A two-helix minibinder against a Pontibacter DUF2383 protein

The starting design was a minibinder of 63 residues that laid two helices against a helical surface of its target, a DUF2383 domain-containing protein from Pontibacter. All structures and effects of edits described here were inferred from computer predictions, not measured.

Target sequence: MNNSEKAVDVLQELNQFVNDRIEGYKHAASVTKDPAHASYYKDLINQSQNFSNEINSSISSMGGSTQNSTTAKGKIFRGWMDVKSSITGSDEEAVIKSNLTGEEWAQKAYNDALDHRGELPQNVVQMVEKQKQASLATCERLRQMKESAD

Starting binder sequence: ETKKEKIIKALKRFIKLIREVFDELDNDDDDDDDDDDDVEDIFEAIYEFIREFFELFLEHLND

Co-folded model of the target and the binder:
């Protein structure tokens, strides 16, 4: 597999996890009862959509096919959130914990992509690193929100 | 409708979702080599969810 084909594969896989982020925060926005949290989750939906658009632009510029599927694991995780909600009811701490799990998966996906940095154009590496840092900042904010939700 | 009935309905929807995800994996011929890794990820997730389900169930049994 040449470097362009490998770079496209890496970015296509990364984009699946970014689309998991989009769907995860859509779900969080739909179930949260806290208007400030809902507003924040909507901002994260927009951020994640912009990240996906950046990744797809890079894929297209390298001649790859774009798509916006999610991971199988992400689909099942979101289904489990519905089961858990039926057992415990929705509460803000549970929503925040679910979002933290999703960000941990995103962090792994960004790190896995960066493990291939030698096969990626430098501008793509910089894009992936920038998106990774935004996810780290989101993790910190979610931890603060979790402590406040008690 | 009882809480038990609500939980059973949610579990049935979840089982249907799992089946649909596995059906999608079986129908995707483009990534046969990647299917084993996806299946392993799914089973790991299900194991964690089963463990969490029993913890929540035991907590509510003591209500």
């Amino acid at each position: 597999m040449n470097n362009s084909e490998k770079a496209v594969d890496v970015l296509q896989e990364l984009n699946q996890f970014v689309n998991d982020r989009i769907e995860g925060y859509k779900h969080a926005a739909s179930v949260t009862k806290d208007p400030a949290h809902a507003s924040y989750y909507k901002d994260l939906i927009n951020q994640s959509q912009n990240f996906s658009n950046e990744i797809n632009s890079s894929i297209s510029s390298m001649g790859g096919s774009t798509q916006n599927s999610t991971t199988a694991k992400g689909k099942i995780f979101r289904g489990w959130m519905d089961v858990k909600s039926s057992i415990t009811g929705s509460d803000e701490e549970a929503v925040i914990k679910s979002n933290l799990t999703g960000e941990e998966w995103a962090q792994k996906a960004y790190n896995d992509a960066l493990d291939h940095r030698g096969e990626l154009p430098q501008n793509v590496v910089q894009m992936v690193e920038k998106q990774k840092q935004a996810s780290l900042a989101t993790c910190e904010r979610l931890r603060q929100m979790k402590e406040s939700a008690d | 409708e009882t809480k038990k009935e609500k939980i059973i309905k949610a579990l049935k929807r979840f089982i249907k979702l799992i089946r649909e995800v596995f059906d999608e994996l079986d129908n995707d011929d483009d990534d046969d080599d990647d299917d084993d890794d996806d299946v392993e990820d799914i089973f790991e997730a299900i194991y964690e969810f089963i463990r969490e389900f029993f913890e929540l169930f035991l907590e509510h049994l003591n209500d």

The binder covered the target from A72 to T88. Its F14, F49 and F53 surrounded the target's W80, with neighboring hydrophobic side chains resting on the target's I76, V83 and I87. Three binder residues made polar links: K3 to the backbone of I87, E24 to K75, and E52 to W80 and K84. This design was the current lead until a variant outranked it, and each variant was built on and compared with the lead of the moment.

The first variant changed F to H at position 14, E to R at 24 and F to W at 53. It ranked far lower, and the model could not place it reliably. The edits put a polar ring against the target's I76, G79, W80 and V83, a positive charge beside its K75, and a bulkier ring by its W80 and I87. Any of these could have been responsible.

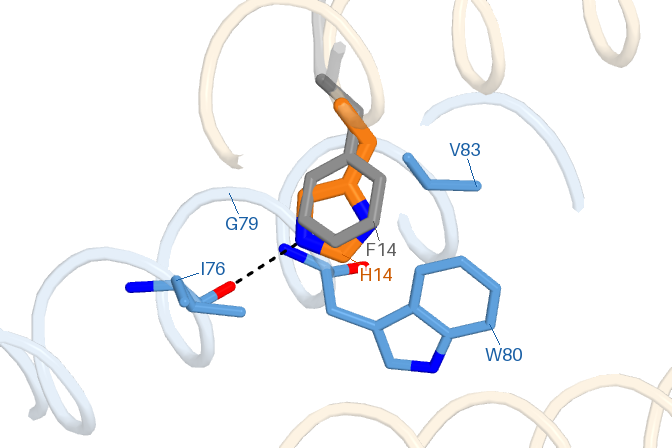
F to H at position 14 beside the target's I76, G79, W80 and V83, with the old side chain gray, the new one orange and target residues blue. Here and below, any dashes link polar atoms that lie close in one sampled model; the text counts only contacts that most of the models share.

With A to T at position 10, E to R at 24 and E to R at 52, predicted affinity fell sharply. No dependable binding geometry emerged. The two glutamates had formed salt bridges with the target's K75 and K84, so arginines plausibly turned attraction into repulsion, although the threonine near the target's V83 may also have contributed.

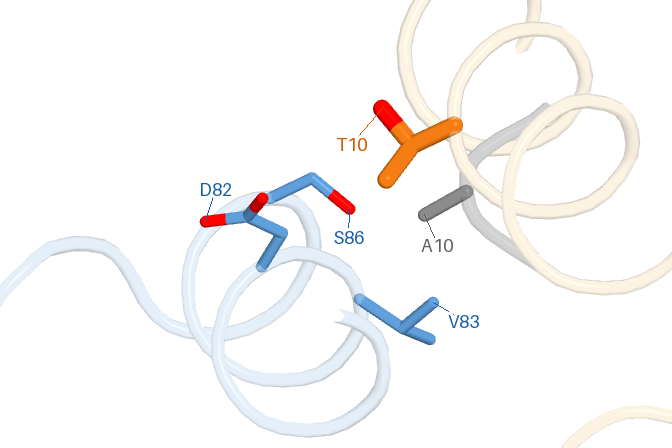
A to T at position 10, with the target's D82, V83 and S86.

A single edit, V to A at position 21, was computed to be unfavorable. Valine had touched the target's A72, K75 and I76, and a lone methyl group probably covered that patch less well. The variant's placement was too uncertain to confirm this.

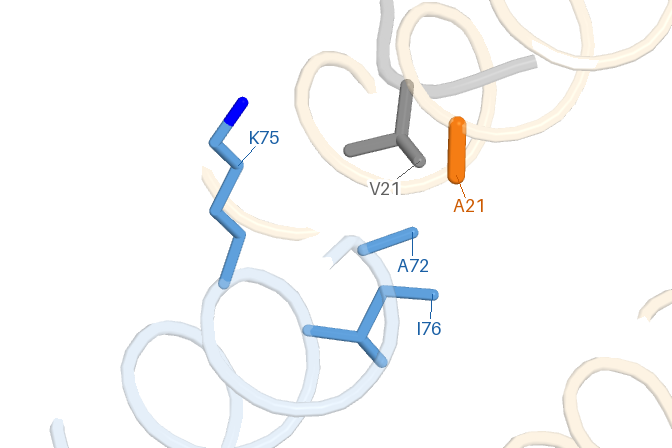
V to A at position 21, with the target's A72, K75 and I76.

Changing K to I at position 3 lowered predicted affinity and also left the placement uncertain. Lysine had both lain against the target's I87 and donated a hydrogen bond to its backbone. An isoleucine side chain cannot make that bond, which may explain the decline.

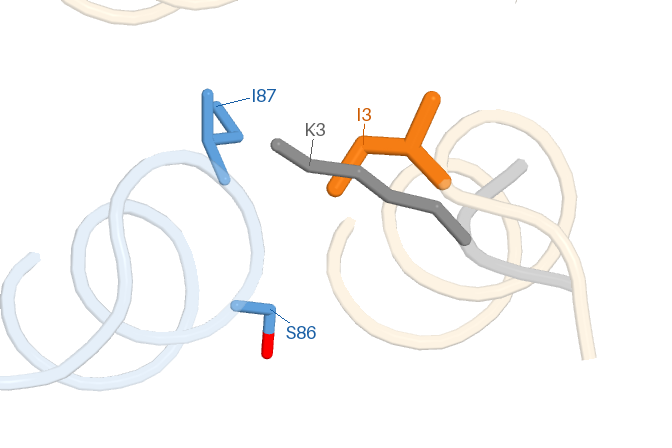
K to I at position 3, overlaid on the earlier pose, with the target's S86 and I87.

The modelled interface improved with K to R at position 6, L to M at 17 and A to M at 45. Alanine had made no lasting contact, whereas M45 reached the target's K73, F77 and W105. M17 added the target's I76 to the existing K75 contact, and R6, like the lysine, only grazed S86. Long, flexible methionines seemed to fill unused space, though no edit was tested separately. This variant became the current lead.

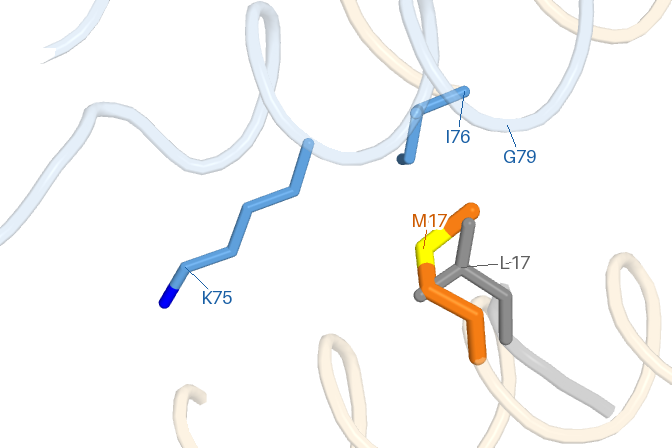
L to M at position 17, with the target's K75, I76 and G79.

After F to Y at position 49, predicted affinity rose. The ring kept the same target partners, I76, F77 and W80, and no hydrogen bond was seen for the added hydroxyl. Elsewhere, the binder's D41 gained a salt bridge with K73, its M45 reached I76, and its A10 touched D82. Tyrosine may therefore have acted by adjusting how the helices sat. It was carried forward.

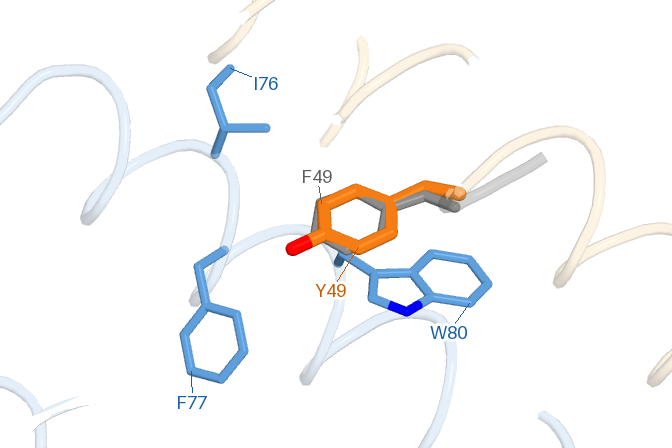
F to Y at position 49, with the target's I76, F77 and W80.

Combining I to W at position 7, A to L at 10 and Y to I at 49 gave a much lower rank. I49 retained only W80 of the tyrosine's three target partners. W7 lost the target's S86, L10 traded D82 for I87, and the binder's K3 let go of I87. Losing the broad ring at 49 was a plausible cause, but the larger side chains in the first helix could have shared the blame.

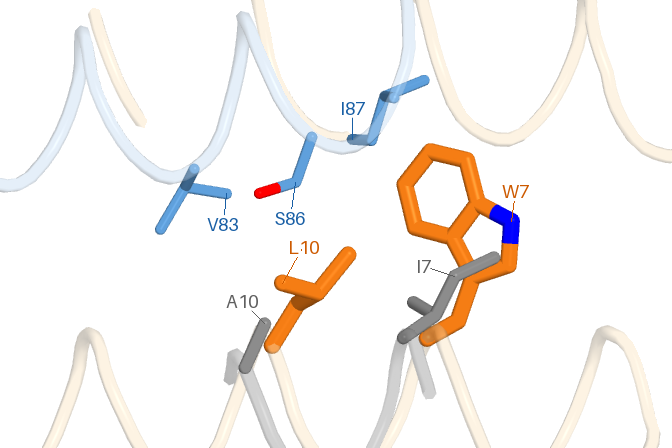
A to L at position 10 and I to W at 7, with the target's V83, S86 and I87 and the old binder overlaid on the new pose.

F to I at position 53 made the modelled interface deteriorate. Phenylalanine had spanned the target's W80, V83 and I87, while isoleucine met only W80. The shorter, branched side chain apparently could not bridge this hydrophobic surface.

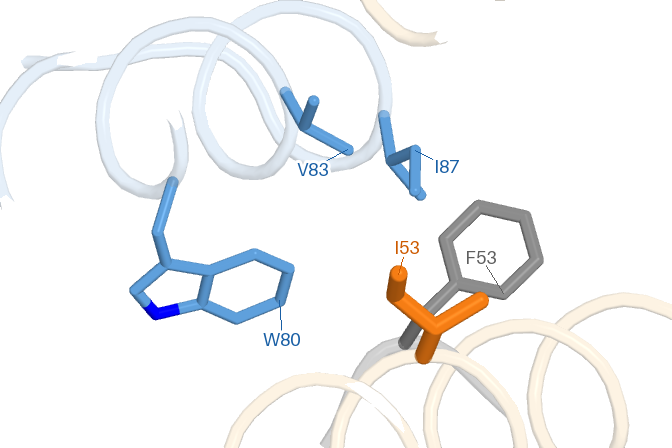
F to I at position 53, with the target's W80, V83 and I87.

Predicted affinity was higher with A to I at position 10, E to Q at 20 and E to L at 52. Position 10 exchanged the target's D82 and V83 for S86 and I87, and Q20 made a new contact with K75. L52 stayed against the target's W80 but gave up the glutamate's hydrogen bond and its salt bridge with K84. Meanwhile the binder's R6 took over from K3 at the backbone of I87, and its R13 bonded to the backbone of D82. Together, these gains appeared to outweigh the lost polar links, and all three edits entered the current lead.

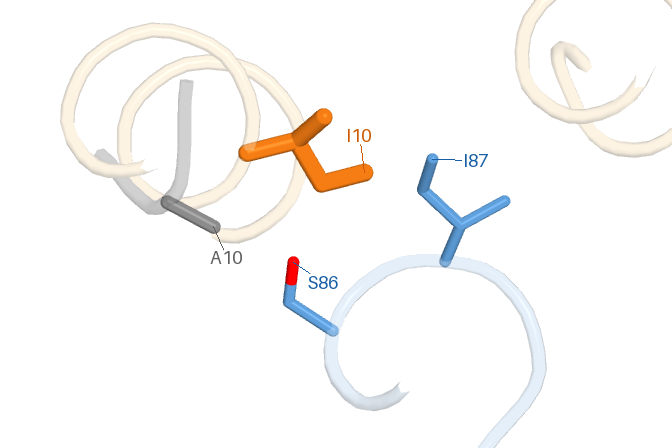
A to I at position 10, with the target's S86 and I87 and the old binder overlaid on the new pose.

The next variant carried T to S at position 2, N to R at 27 and Y to F at 49, and it ranked far lower. Position 2 stayed clear of the target, while R27 brought a like charge near its K75. The ring at 49 left the target's I76 and F77 for V83 and I87, keeping W80, and the binder's M45 lost K73 and I76. Repulsion and rearrangement were both possible causes.

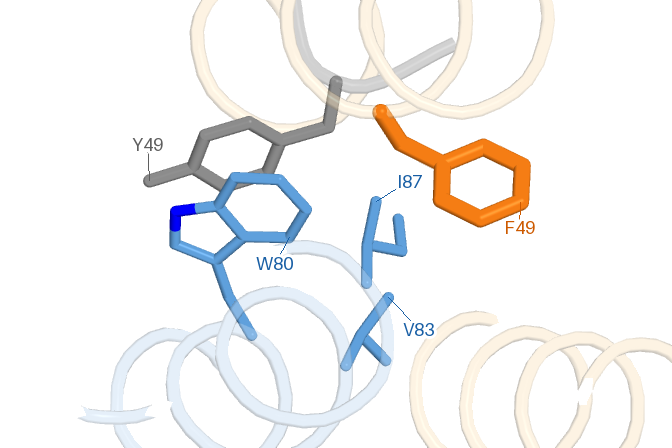
Y to F at position 49, with the target's W80, V83 and I87 and the old binder overlaid on the new pose.

Made alone, Y to F at position 49 also caused a steep fall in predicted affinity. The ring moved in the same way, and the binder's M45 lost the same partners, so a large loss did not require R27. Phenylalanine had reached the target's I76 and F77 in the starting design, but in this setting the hydroxyl seemed necessary to keep it there, perhaps because a polar tip disfavors the site by V83 and I87.

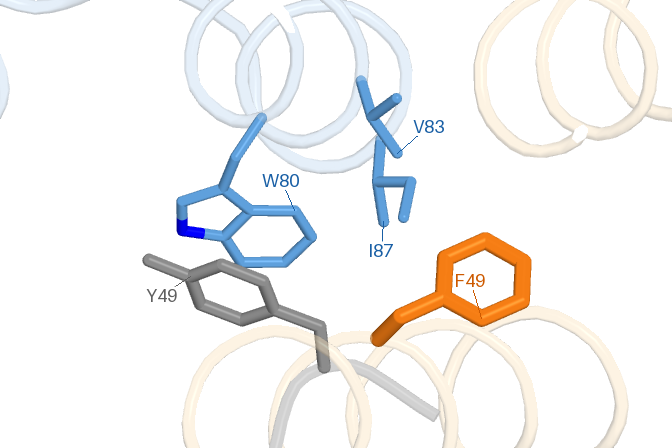
The lone Y to F edit at position 49, with the target's W80, V83 and I87 and the old binder overlaid on the new pose.

R to T at position 6, Q to S at 20 and V to L at 21 were together computed to be highly unfavorable. T6 lost the hydrogen bond to the target's I87 backbone, S20 left K75 and only brushed I76, and L21 kept valine's contact with I76. The binder's R13 also lost its bond to D82. The shorter polar residues probably lacked the reach of those they replaced.

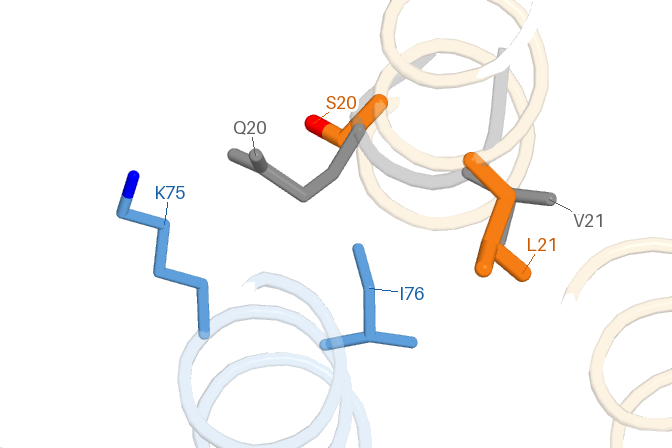
V to L at position 21 and Q to S at 20, with the target's K75 and I76.

A variant with Y to K at position 47, F to L at 53 and H to L at 60 ranked far lower. It could not be positioned with confidence. Y47 had not engaged the target consistently, whereas F53 and H60 had both rested on its I87, making those two edits the likelier causes.

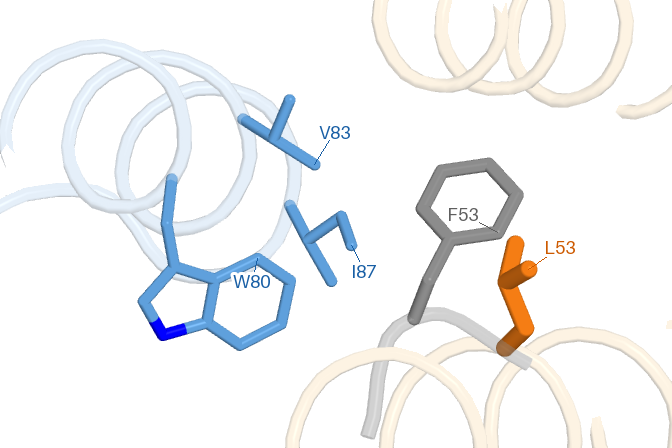
F to L at position 53, with the target's W80, V83 and I87.

On its own, F to L at position 53 sent predicted affinity far lower, again with no trustworthy pose. Leucine, like isoleucine, preserved hydrophobic character but not the flat ring. Spanning the target's W80, V83 and I87 thus appeared to depend on size and shape as well.

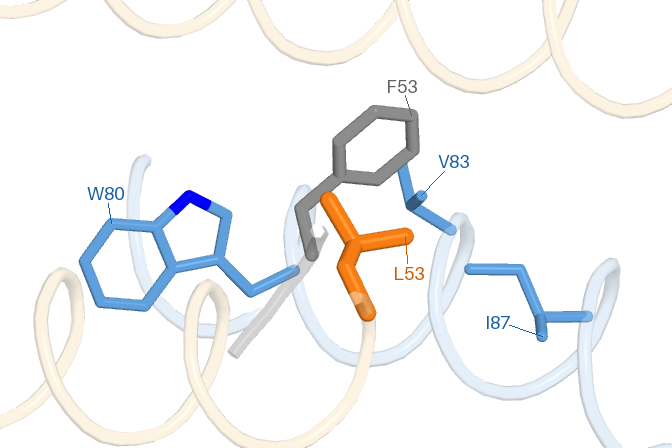
The lone F to L edit at position 53, with the target's W80, V83 and I87.

With I to A at position 10, V to A at 21 and D to S at 35, the modelled interface deteriorated. The binder shifted, and A10 returned from the target's S86 and I87 to D82 and V83. The backbone bonds from the binder's R6 and R13 vanished, while its K3 regained I87. A21 still touched the target's I76 and added A72, and loop position 35 stayed out of contact. The pattern suggested that I10 helped hold the arrangement used by both arginines.

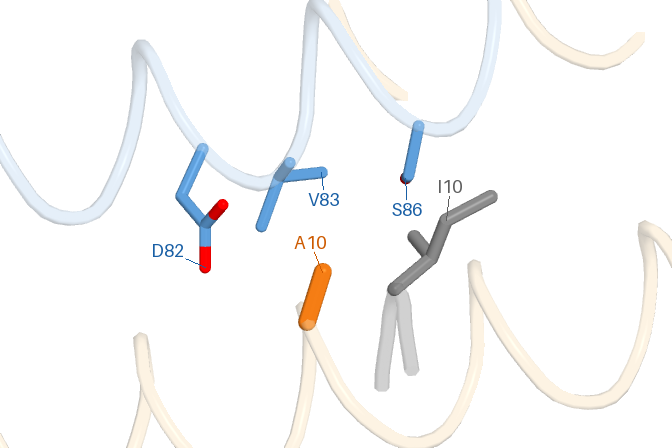
I to A at position 10, with the target's D82, V83 and S86 and the old binder overlaid on the new pose.

Predicted affinity fell greatly after E to R at position 24, Y to E at 49 and L to Q at 52. In a displaced pose, R24 lost the target's A72 and K75, and Q52 left W80 to skim K97. E49 gave up the target's I76 but gained a hydrogen bond to W80 and a salt bridge with K84. Those new links apparently could not repay the lost packing and the broken bridge to K75.

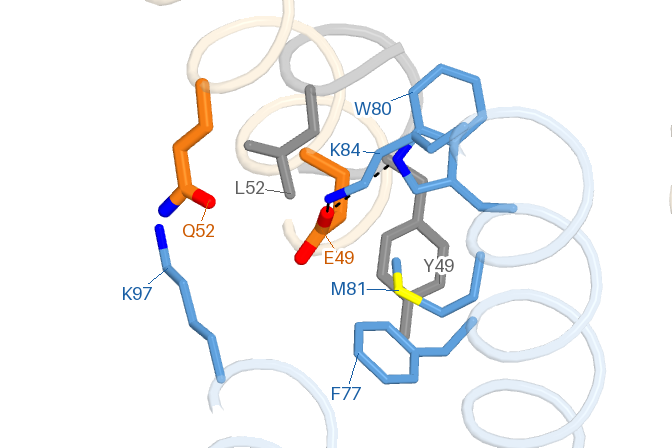
Y to E at position 49 and L to Q at 52, with the target's F77, W80, M81, K84 and K97 and the old binder overlaid on the new pose.

The combination of I to V at position 10, M to Q at 17 and L to G at 56 ranked much lower. G56 lost all of leucine's contacts with the target's W80, I87 and T88. Q17 only grazed K75 and G79, where methionine had covered G79 and W80, and V10 slipped off I87 as the binder moved. Each edit removed hydrophobic surface, and glycine may also have loosened the helix.

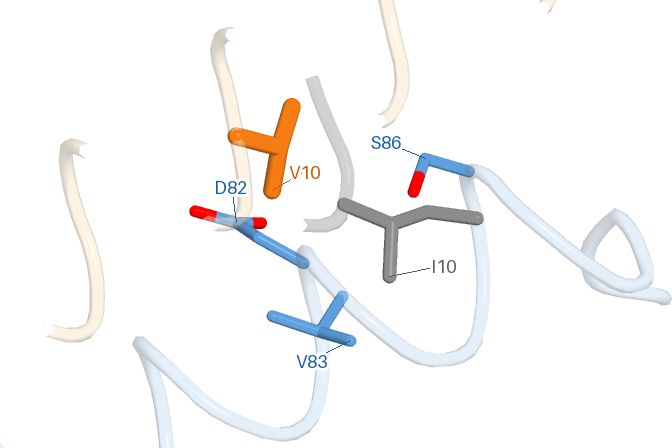
I to V at position 10, with the target's D82, V83 and S86 and the old binder overlaid on the new pose.

H to L at position 60, with no other edit, was computed to be strongly unfavorable. Histidine had lain against the target's I87, and the variant had no reliable placement. Leucine would ordinarily suit such a neighbor, so the contacts did not explain the loss.

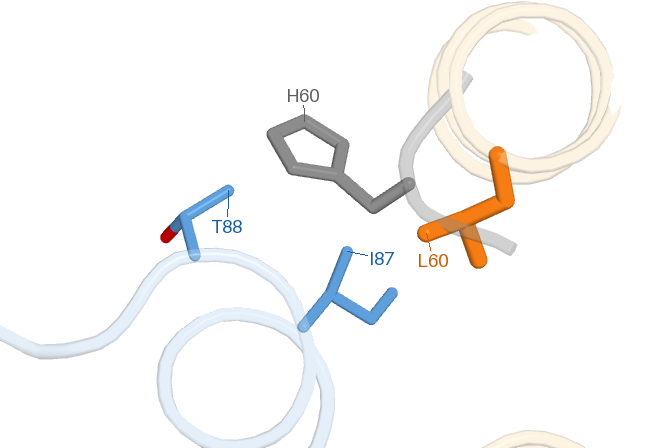
H to L at position 60, with the target's I87 and T88.

Changing V to F at position 21, D to Y at 38 and F to L at 53 made predicted affinity much lower. The binding geometry was unresolved. F21 might have crowded the target's I76, and D38 had had no regular partner, but leucine at 53 had already produced a large loss alone, so neither new ring could be judged.

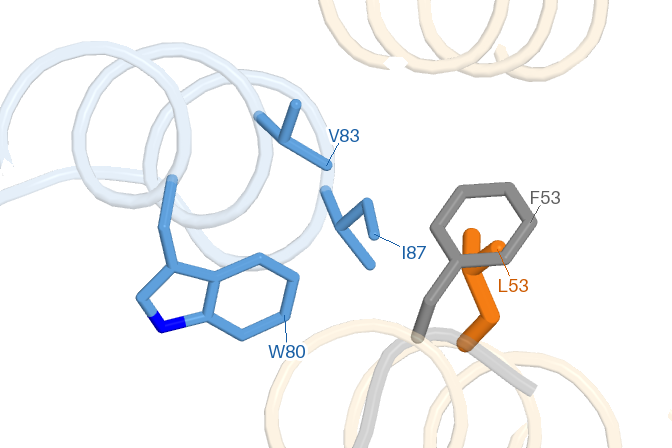
F to L at position 53, overlaid on the earlier pose, with the target's W80, V83 and I87.

The best design overall was the current lead, which combined R6, I10, M17, Q20, M45, Y49 and L52. It ranked far higher than the starting design, and its interface was predicted with confidence.

Final binder sequence: ETKKERIIKILKRFIKMIRQVFDELDNDDDDDDDDDDDVEDIFEMIYEYIRLFFELFLEHLND

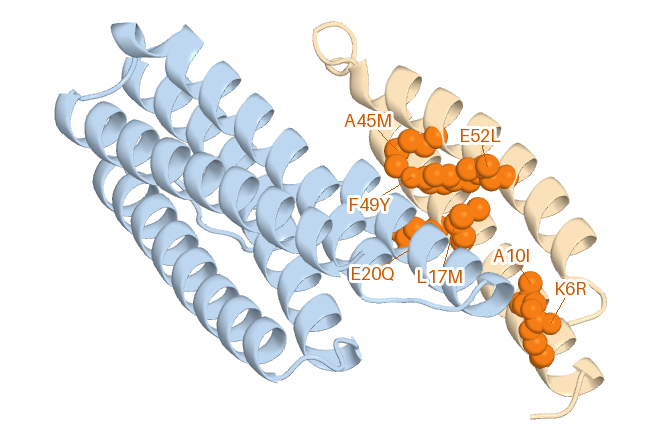
The whole final complex, with the target pale blue, the binder pale orange and side chains that differ from the start as orange spheres.

Against this target, the predictions favored broad hydrophobic coverage of I76, F77, W80, V83 and I87. Single edits gave the firmest evidence, supporting tyrosine at binder position 49, phenylalanine at 53, histidine at 60 and valine over alanine at 21. Grouped edits suggested methionines at 17 and 45, isoleucine at 10 and leucines at 52 and 56, with F14 retained against the target's V83.

Around that core, the favored binder used long polar side chains: R6 and R13 reached the target's backbone at I87 and D82, Q20 lay against K75, and the acidic E24 and D41 paired with K75 and K73. The predictions argued against replacing the rings at 49 and 53 with aliphatic side chains or dropping the hydroxyl at 49 and, less directly, against shrinking the other hydrophobic contacts or placing positive charge beside the target's lysines.